Side-chain swaps in a nanobody against a chromosome partitioning protein

The target was a chromosome partitioning protein from Mycobacteriaceae, or possibly one domain of it. The site was a largely helical surface rich in arginine, with a patch of small residues and an adjoining loop.

Target sequence: MSTARPSRNPHLSSTTVPHQKSETVQQEEHPVTRFVTTDPTAAAAATEALRDAASQFRATITGASQKLEGHPEDPFTADDALAGLERWVRGEKSRRRRVGRLLLLLAETGVSERALADRIGLGRHAVGQLIADARVEREADA

Starting nanobody: QVQLQESGGGLVQAGGSLRLSCAASGNTFDTENMGWYRQAPGKEREFVAAIYWRGRTDYADSVKGRFTISRDNAKNTVYLQMNSLKPEDTAVYYCASIDFDYWGQGTQVTVSS

Co-folded model of the target and the binder:
């Protein structure tokens, strides 16, 4: 039973224009930027909302982080560690909603879903689903 | 889990002040990270302020210096003191558990020119 372990190719493979992938051709993806906006006004509005979206996400991280600090003048206990883990694990849905909102706003600034997925290391389907869910939530809140 | 009820909203002239309260019930309030958010008609809900269980606070830039969040663990209550109010502060204000997205029903704040 063999497993392919590709690759270690660190080189400057990024150097060459992978354009030459004759087999799987999409349209001219190389010279075409993935960050094109067709509505600069909407992109500017989305850009202005990014700070709020980031602030909301940061608050959830700060809250969980402070649970892991425990009480500064007391010894750190197993119970403190468990409390921090509890907040992190139980808060996952809320954090994913904040990630989804950030992704939605970033897409509205002109960043393609493919570029977002590539940059943050999630699958394209996962990014698309997070954005779709965020869009539904925004419409429900309007 | 907490149940949240906001109060203290109303109509106020620009430059005025209001104090919102958020009464929490149902569990371990002292260890909850709490926040205030607001939503104007037709807009997304936006962050206003957070207070963490050890008392650290964070504010949106648009309210920093004018609004103060605080908590009284003996009363299971979070407050938002809003000073130097502007018409742009007009919104429904929501109290929330930051980590879990539990929200109150909201209280209307209207700031007239």
């Amino acid at each position: 039973m063999s497993t392919a372990r590709p690759s270690r190719n660190p080189h400057l493979s990024s150097t060459t224009v992978p354009h030459q992938k004759s087999e799987t051709v999409q349209q001219e993806e190389h010279p075409v930027t993935r960050f094109v906006t067709t509505d600069p006004t909407a992109a500017a509005a989305a850009t202005e909302a990014l700070r709020d979206a980031a602030s909301q996400f940061r608050a959830t991280i700060t809250g969980a982080s402070q649970k892991l600090e425990g009480h500064p003048e007391d010894p750190f206990t197993a119970d403190d560690a468990l409390a921090g883990l509890e907040r992190w694990v139980r808060g996952e849905k809320s954090r994913r909603r904040r990630v989804g909102r950030l992704l939605l706003l970033l897409a509205e600034t002109g960043v393609s879903e493919r570029a977002l997925a590539d940059r943050i290391g999630l699958g394209r389907h996962a990014v698309g689903q997070l954005i779709a869910d965020a869009r539904v939530e925004r419409e429900a809140d309007a | 889990q907490v149940q949240l009820q906001e109060s203290g909203g109303g109509l106020v002239q620009a430059g005025g002040s209001l104090r919102l309260s958020c009464a929490a019930s149902g569990n371990t309030f002292d260890t909850e990270n709490m926040g205030w958010y607001r939503q104007a008609p037709g807009k997304e809900r936006e962050f206003v302020a957070a207070i963490y269980w050890r008392g650290r606070t964070d504010y949106a830039d648009s309210v920093k210096g004018r609004f103060t969040i605080s908590r009284d663990n003996a009363k299971n209550t979070v407050y938002l003191q809003m000073n130097s109010l502007k018409p742009e502060d007009t919104a429904v204000y929501y109290c929330a558990s930051i980590d879990f997205d539990y929200w109150g029903q909201g209280t209307q704040v209207t700031v007239s020119s």

Numbering runs sequentially along each chain and follows no antibody scheme. Every structure, and every gain, loss or tie in binding, was computed rather than measured. Each mutant was made by swapping residues in the baseline, the best nanobody up to that point.

1. The first mutant was R54Y+D99E. In CDR2, R54 had formed a salt bridge with target E69 and leaned on P72, while D99 in CDR3 had only grazed target residues including A64 and R87. The mutant was predicted to stick about as well as the baseline, which stayed unchanged. Y54 lay against target Q66, H71 and P72, and E99 reached target G63 and A64 and paired with R87. The new contacts may have simply offset the lost ones.

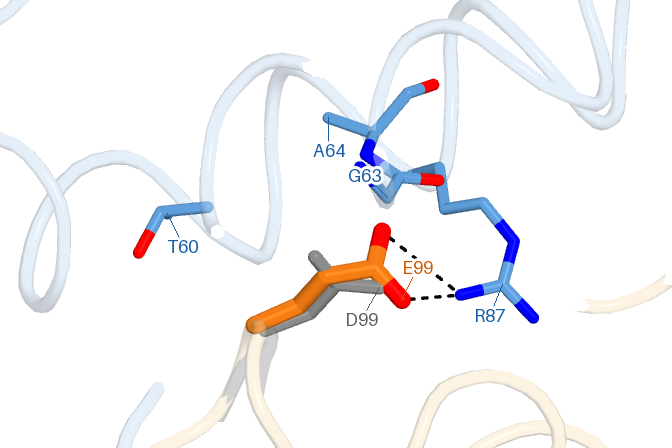
D99E beside target T60, G63, A64 and R87, with the old side chain gray, the new one orange and target residues blue. Here and below, any dashes link polar atoms that lie close in one sampled model; the text goes by what most predictions agree on, which may be fewer bonds.

2. Next came T31Y+F100L+D101S. The backbone of T31 in CDR1 had hydrogen-bonded to target K67 and R87. In CDR3, F100 had rested on target R87, R90 and G91, and D101 had engaged target S94, R97 and R98. Given these swaps, the nanobody was expected to bind far worse, and they were dropped. No reliable complex emerged, so the contacts could not say which swap did the damage.

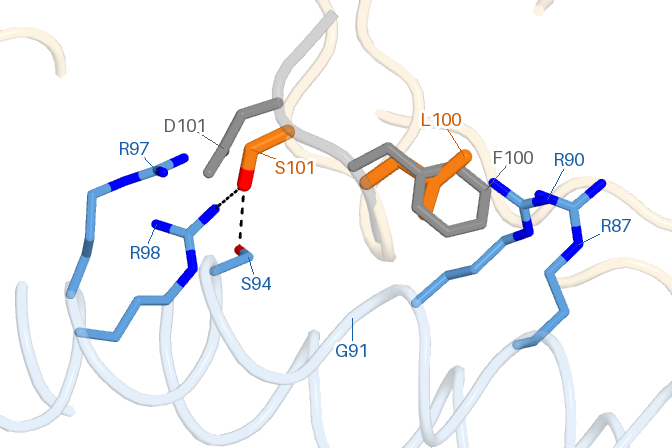
D101S and F100L with target R87, R90, S94, R97 and R98.

3. W53T+R54S+I98G shortened three side chains. W53 in CDR2 had covered target Q66, K67, G70 and H71, R54 had paired with target E69, and I98 in CDR3 had sat on target A59 and T60. According to the model, the combination likely weakened binding greatly, and it was set aside. The mutant could not be placed with confidence, perhaps because so much packing surface vanished at once.

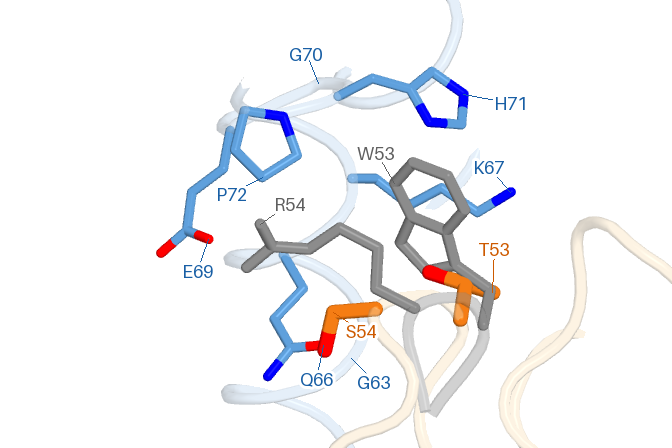
W53T and R54S, laid onto the baseline's pose, near target Q66, K67, E69 and P72.

4. F29D+R54Y+D99E joined the first mutant's swaps to one in CDR1, where F29 had made no lasting contact. R54, as before, had touched target E69 and P72, and D99 had hardly reached the target. With these in place, predicted binding rose, and this became the baseline. Y54 met target H71 and P72, and E99 paired with target R87, which also hydrogen-bonded to the D29 backbone. The nanobody's D30 and E32 gained salt bridges to target R90 and K67, respectively. Only F29D separated this mutant from the first, so it made the difference in this background, plausibly by settling a more acidic CDR1 against a basic surface.

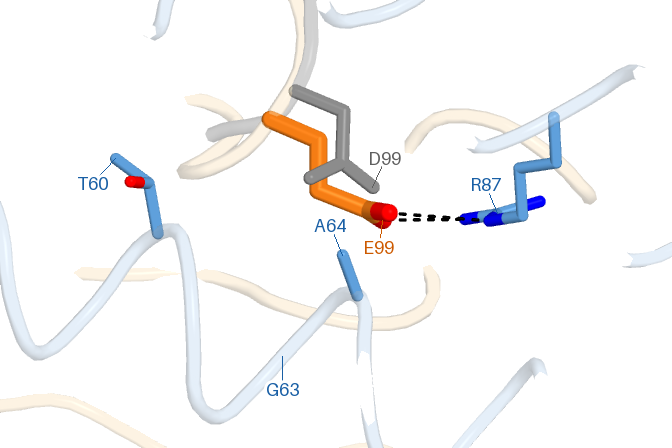
D99E with target T60, G63, A64 and R87.

5. In W53L+E99R, leucine replaced the tryptophan lying across target Q66, K67, G70 and H71, and arginine replaced the glutamate paired with target R87. This mutant badly underperformed the baseline in the prediction and was discarded. It had no dependable pose. Repulsion between R99 and target R87 was a reasonable suspect, though neither swap was tested alone.

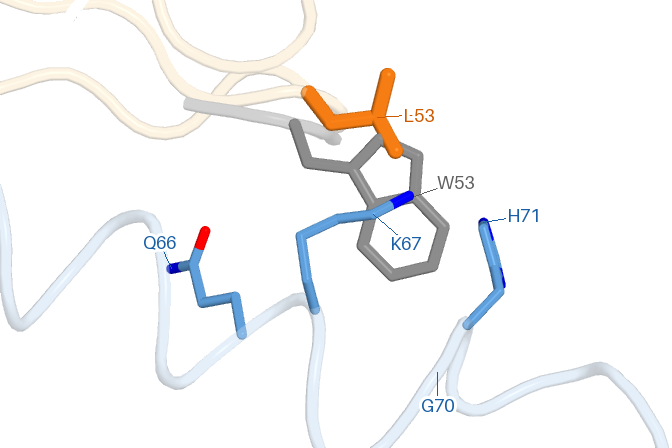
W53L, laid onto the baseline's pose, beside target Q66, K67, G70 and H71.

6. Y52H+R56K+F100W altered CDR2 and CDR3. Y52 had lain along target A59, T62, G63 and Q66, R56 had skimmed target T62 and Q66, and F100 had covered target R87, R90 and G91. The mutant was computed to stick far less well than the baseline and went no further. Its placement was uncertain, leaving the cause open, although both ring positions may be particular about shape.

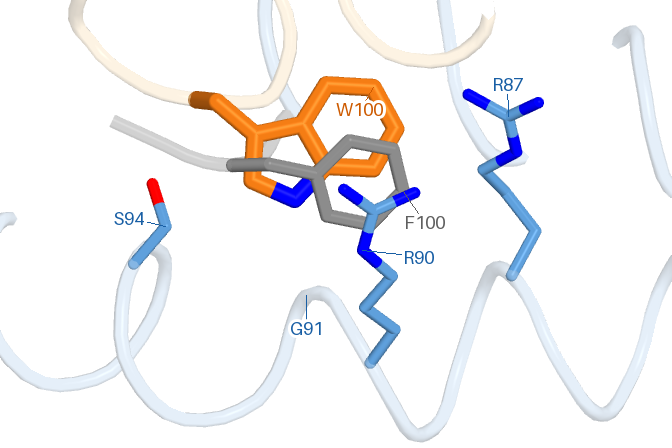
F100W among target R87, R90, G91 and S94.

7. I98V removed one carbon from the side chain resting on target A59 and T60. Given this swap, the nanobody was expected to bind better, and it became the baseline. V98 kept both contacts and added a backbone hydrogen bond to target T60, while framework F47 reached target A59 and E99 reached target G63. The smaller branched residue probably let CDR3 sit closer to the helix.

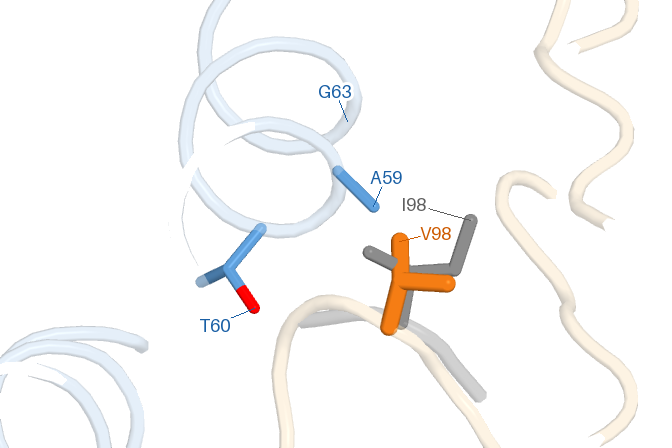
I98V against target A59, T60 and G63.

8. W53F+D58L made two changes in CDR2, where W53 had contacted target Q66, K67 and G70, and D58 had formed a salt bridge with target R58. The model suggested little effect on binding, so the baseline stood. F53 merely brushed target K67, and L58 found target A59. Either the lost contacts were worth little, or gains elsewhere, including hydrogen bonds from Y52 and E99 to the target backbone, made up for them.

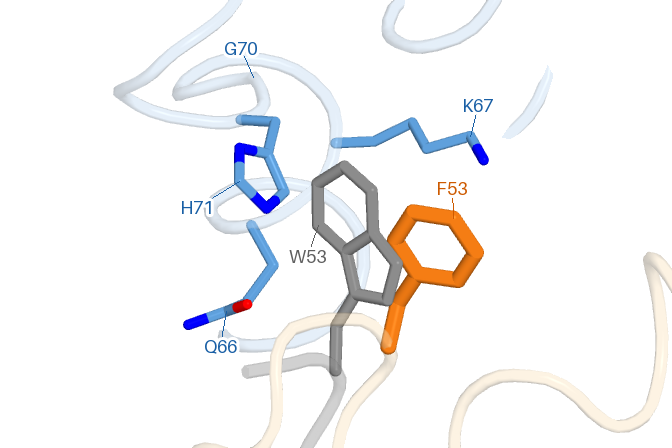
W53F near target Q66, K67, G70 and H71.

9. V98Y+E99A changed neighbors in CDR3. V98 had fitted against target A59 and T60, while E99 had touched target G63 and A64 and paired with R87. With both swaps in place, predicted binding fell sharply, and neither was kept. No convincing arrangement was found. Tyrosine may have crowded the helix, and alanine could not supply the salt bridge.

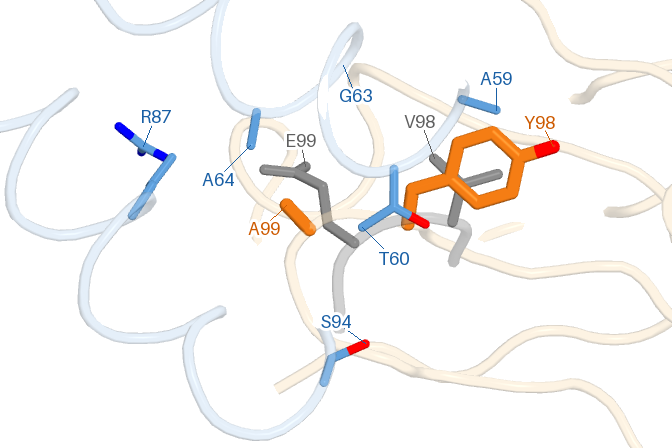
V98Y and E99A with target A59, T60, G63, A64 and R87.

10. N33G+D101Q followed. N33 in CDR1 had hydrogen-bonded to the backbone of target G63, and D101 had bonded to target S94 and paired with R97. The mutant performed like the baseline in the calculation and was not adopted. G33 made no stable contact, while Q101 hydrogen-bonded to target S94 and R98 and lay against R97. A neutral polar group could apparently stand in for the charge, though opposing effects of the two swaps remained possible.

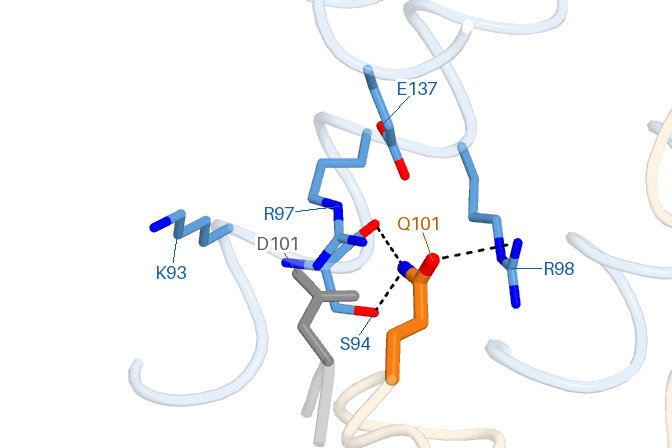
D101Q beside target K93, S94, R97 and R98.

11. Y52M exchanged the ring lying along target A59, T62, G63 and Q66 for a flexible chain. The mutant was predicted to stick far worse than the baseline and was rejected. M52 retained only target A59, and framework R45 lost its backbone hydrogen bond to target Q56. Glycine leaves a shallow, open spot on a helix, which a flat ring probably covered much better than methionine could.

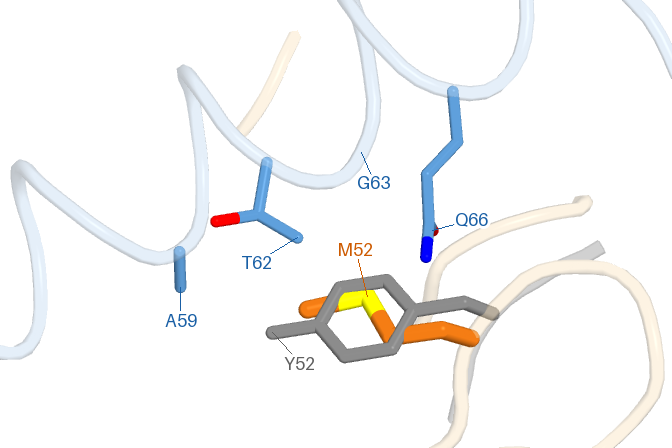
Y52M against target A59, T62, G63 and Q66.

12. N33D+Y54T+F100L touched all three CDRs. N33 had bonded to target G63, Y54 had engaged the target loop at G70, H71 and P72, and F100 had rested on target R87, R90 and G91. Given these swaps, the nanobody was expected to bind worse, so the baseline held. D33 lost the hydrogen bond, T54 left the loop for target Q66, and L100 no longer covered target G91. Any of these losses could have contributed.

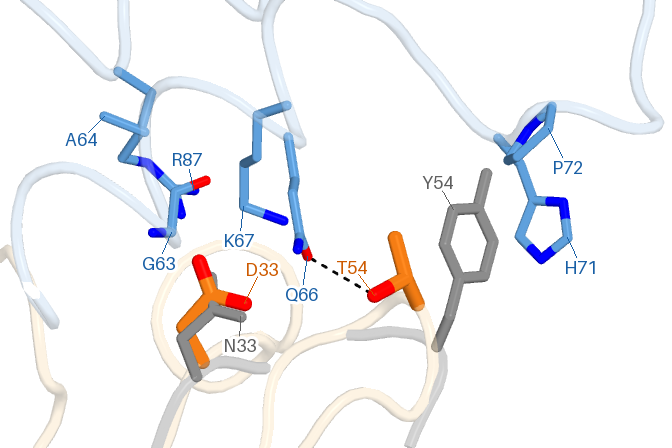
Y54T and N33D with target G63, Q66, H71 and P72.

13. W53V+R56H replaced the tryptophan on target Q66, K67 and G70 and the arginine that lightly touched target T62 and Q66. By the model's account, the pair likely enhanced binding, and both were carried forward. V53 touched only target Q66 and H56 had no steady partner, so the contacts did not explain the gain. Removing a positive charge from a nanobody facing so many arginines may have helped.

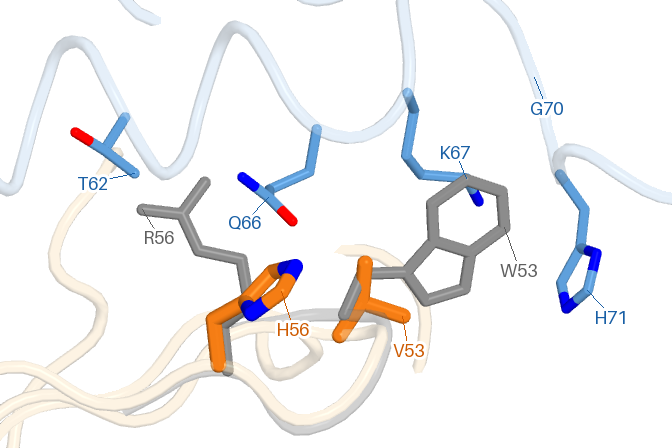
W53V and R56H near target T62, Q66, K67 and G70.

14. E99D shortened the acid that had lain on target G63 and A64 and paired with R87. With aspartate in place, computed binding fell, and glutamate stayed. D99 kept the salt bridge but lost the packing, and V98 lost its hydrogen bond to target T60. Glutamate's extra methylene seemed to let it lie along the helix while also reaching the charge.

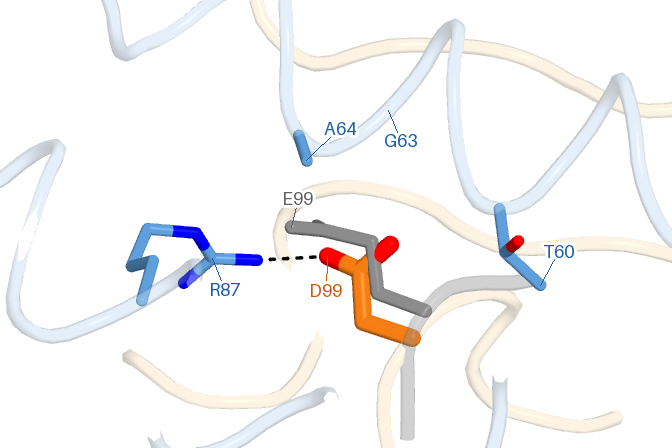
E99D beside target T60, G63, A64 and R87.

15. Y54I replaced the tyrosine that had leaned on target H71 and hydrogen-bonded to its backbone. The mutant underperformed the baseline in the prediction and was dropped. I54 contacted target Q66 instead, much as threonine had. The shorter side chain presumably could not reach the loop, and it had no hydroxyl to offer.

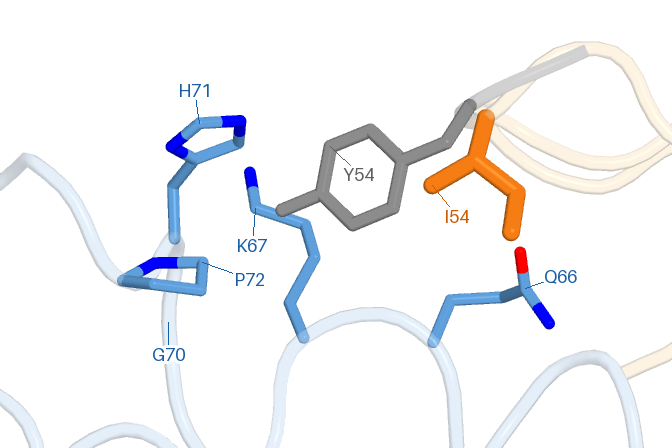
Y54I with target Q66, G70, H71 and P72.

16. D58H swapped out the acid paired with target R58. The mutant was predicted to stick about as well as the baseline, which was retained. H58 rested against the same arginine without a salt bridge. Together with the earlier leucine mutant, this suggested that the position did not require a charge.

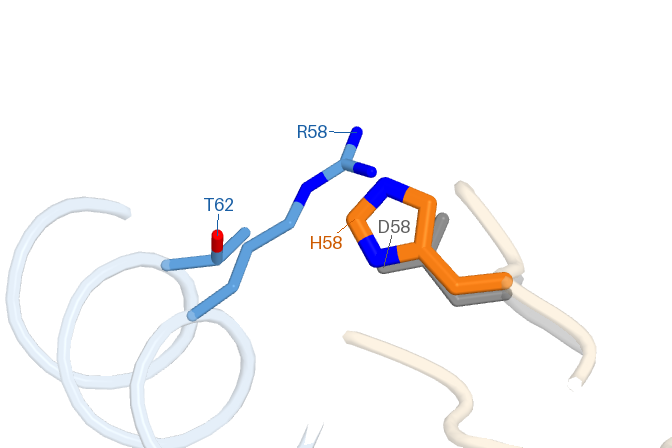
D58H next to target R58 and T62.

17. V53G+D58N+F100L altered the valine on target Q66, the aspartate paired with target R58, and the ring on target R90 and G91. Given these swaps, the nanobody was expected to bind worse, and none was kept. G53 and N58 scarcely reached their partners, and L100 touched target R87 and R90 but again missed G91. The decline may have reflected several losses together.

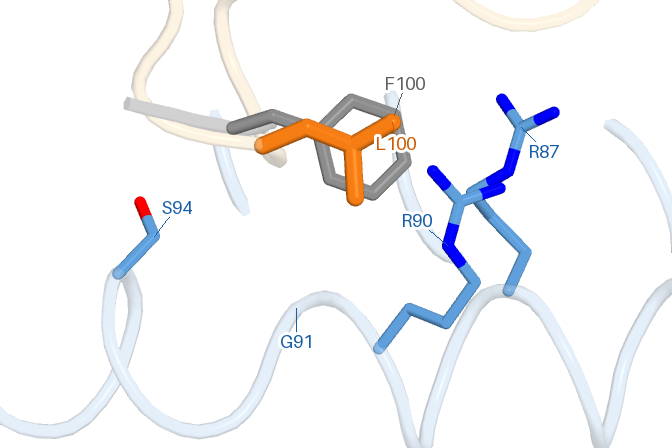
F100L among target R87, R90, G91 and S94.

The best design overall was mutant 13, which carried F29D+W53V+R54Y+R56H+I98V+D99E. It was predicted to bind far better than the starting nanobody, and its interface was modelled with confidence.

Final sequence: QVQLQESGGGLVQAGGSLRLSCAASGNTDDTENMGWYRQAPGKEREFVAAIYVYGHTDYADSVKGRFTISRDNAKNTVYLQMNSLKPEDTAVYYCASVEFDYWGQGTQVTVSS

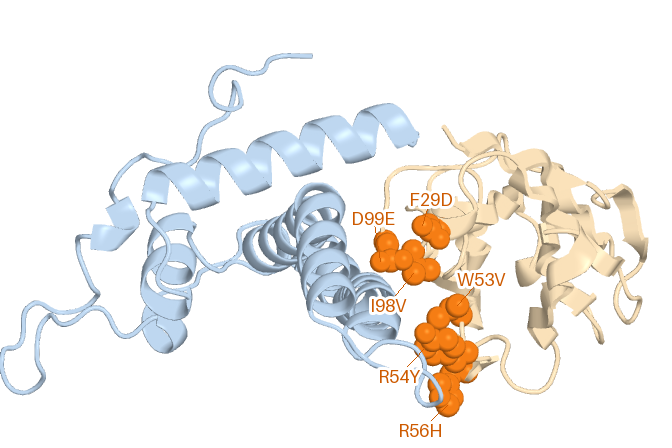
The whole final complex, with the target pale blue, the nanobody pale orange and side chains that differ from the start as orange spheres.

Against this target, the predictions favored acidic residues facing the basic patch of target K67, R87 and R90. In CDR1 that meant aspartate at 29 alongside D30 and E32, and in CDR3 it meant glutamate at 99, long enough to pack as well as pair. Along the target's small helical residues they favored tyrosine at nanobody position 52 and a compact valine at 98, while tyrosine at 54 reached the target loop. Phenylalanine at 100 looked worth keeping, since every mutant that replaced it fared worse, although always alongside other swaps. Framework Y37, E44, R45 and F47 also contacted the target but were never varied.

There was more freedom at nanobody positions 53 and 58, which needed neither tryptophan nor an acid, respectively, and glutamine at 101 was tolerated in the one pairing tried. The predictions argued directly against methionine at 52, isoleucine at 54 and the shorter acid at 99. Less directly, from combined swaps, they argued against glycine or a bulky ring at 98, and against removing or reversing the charge at 99.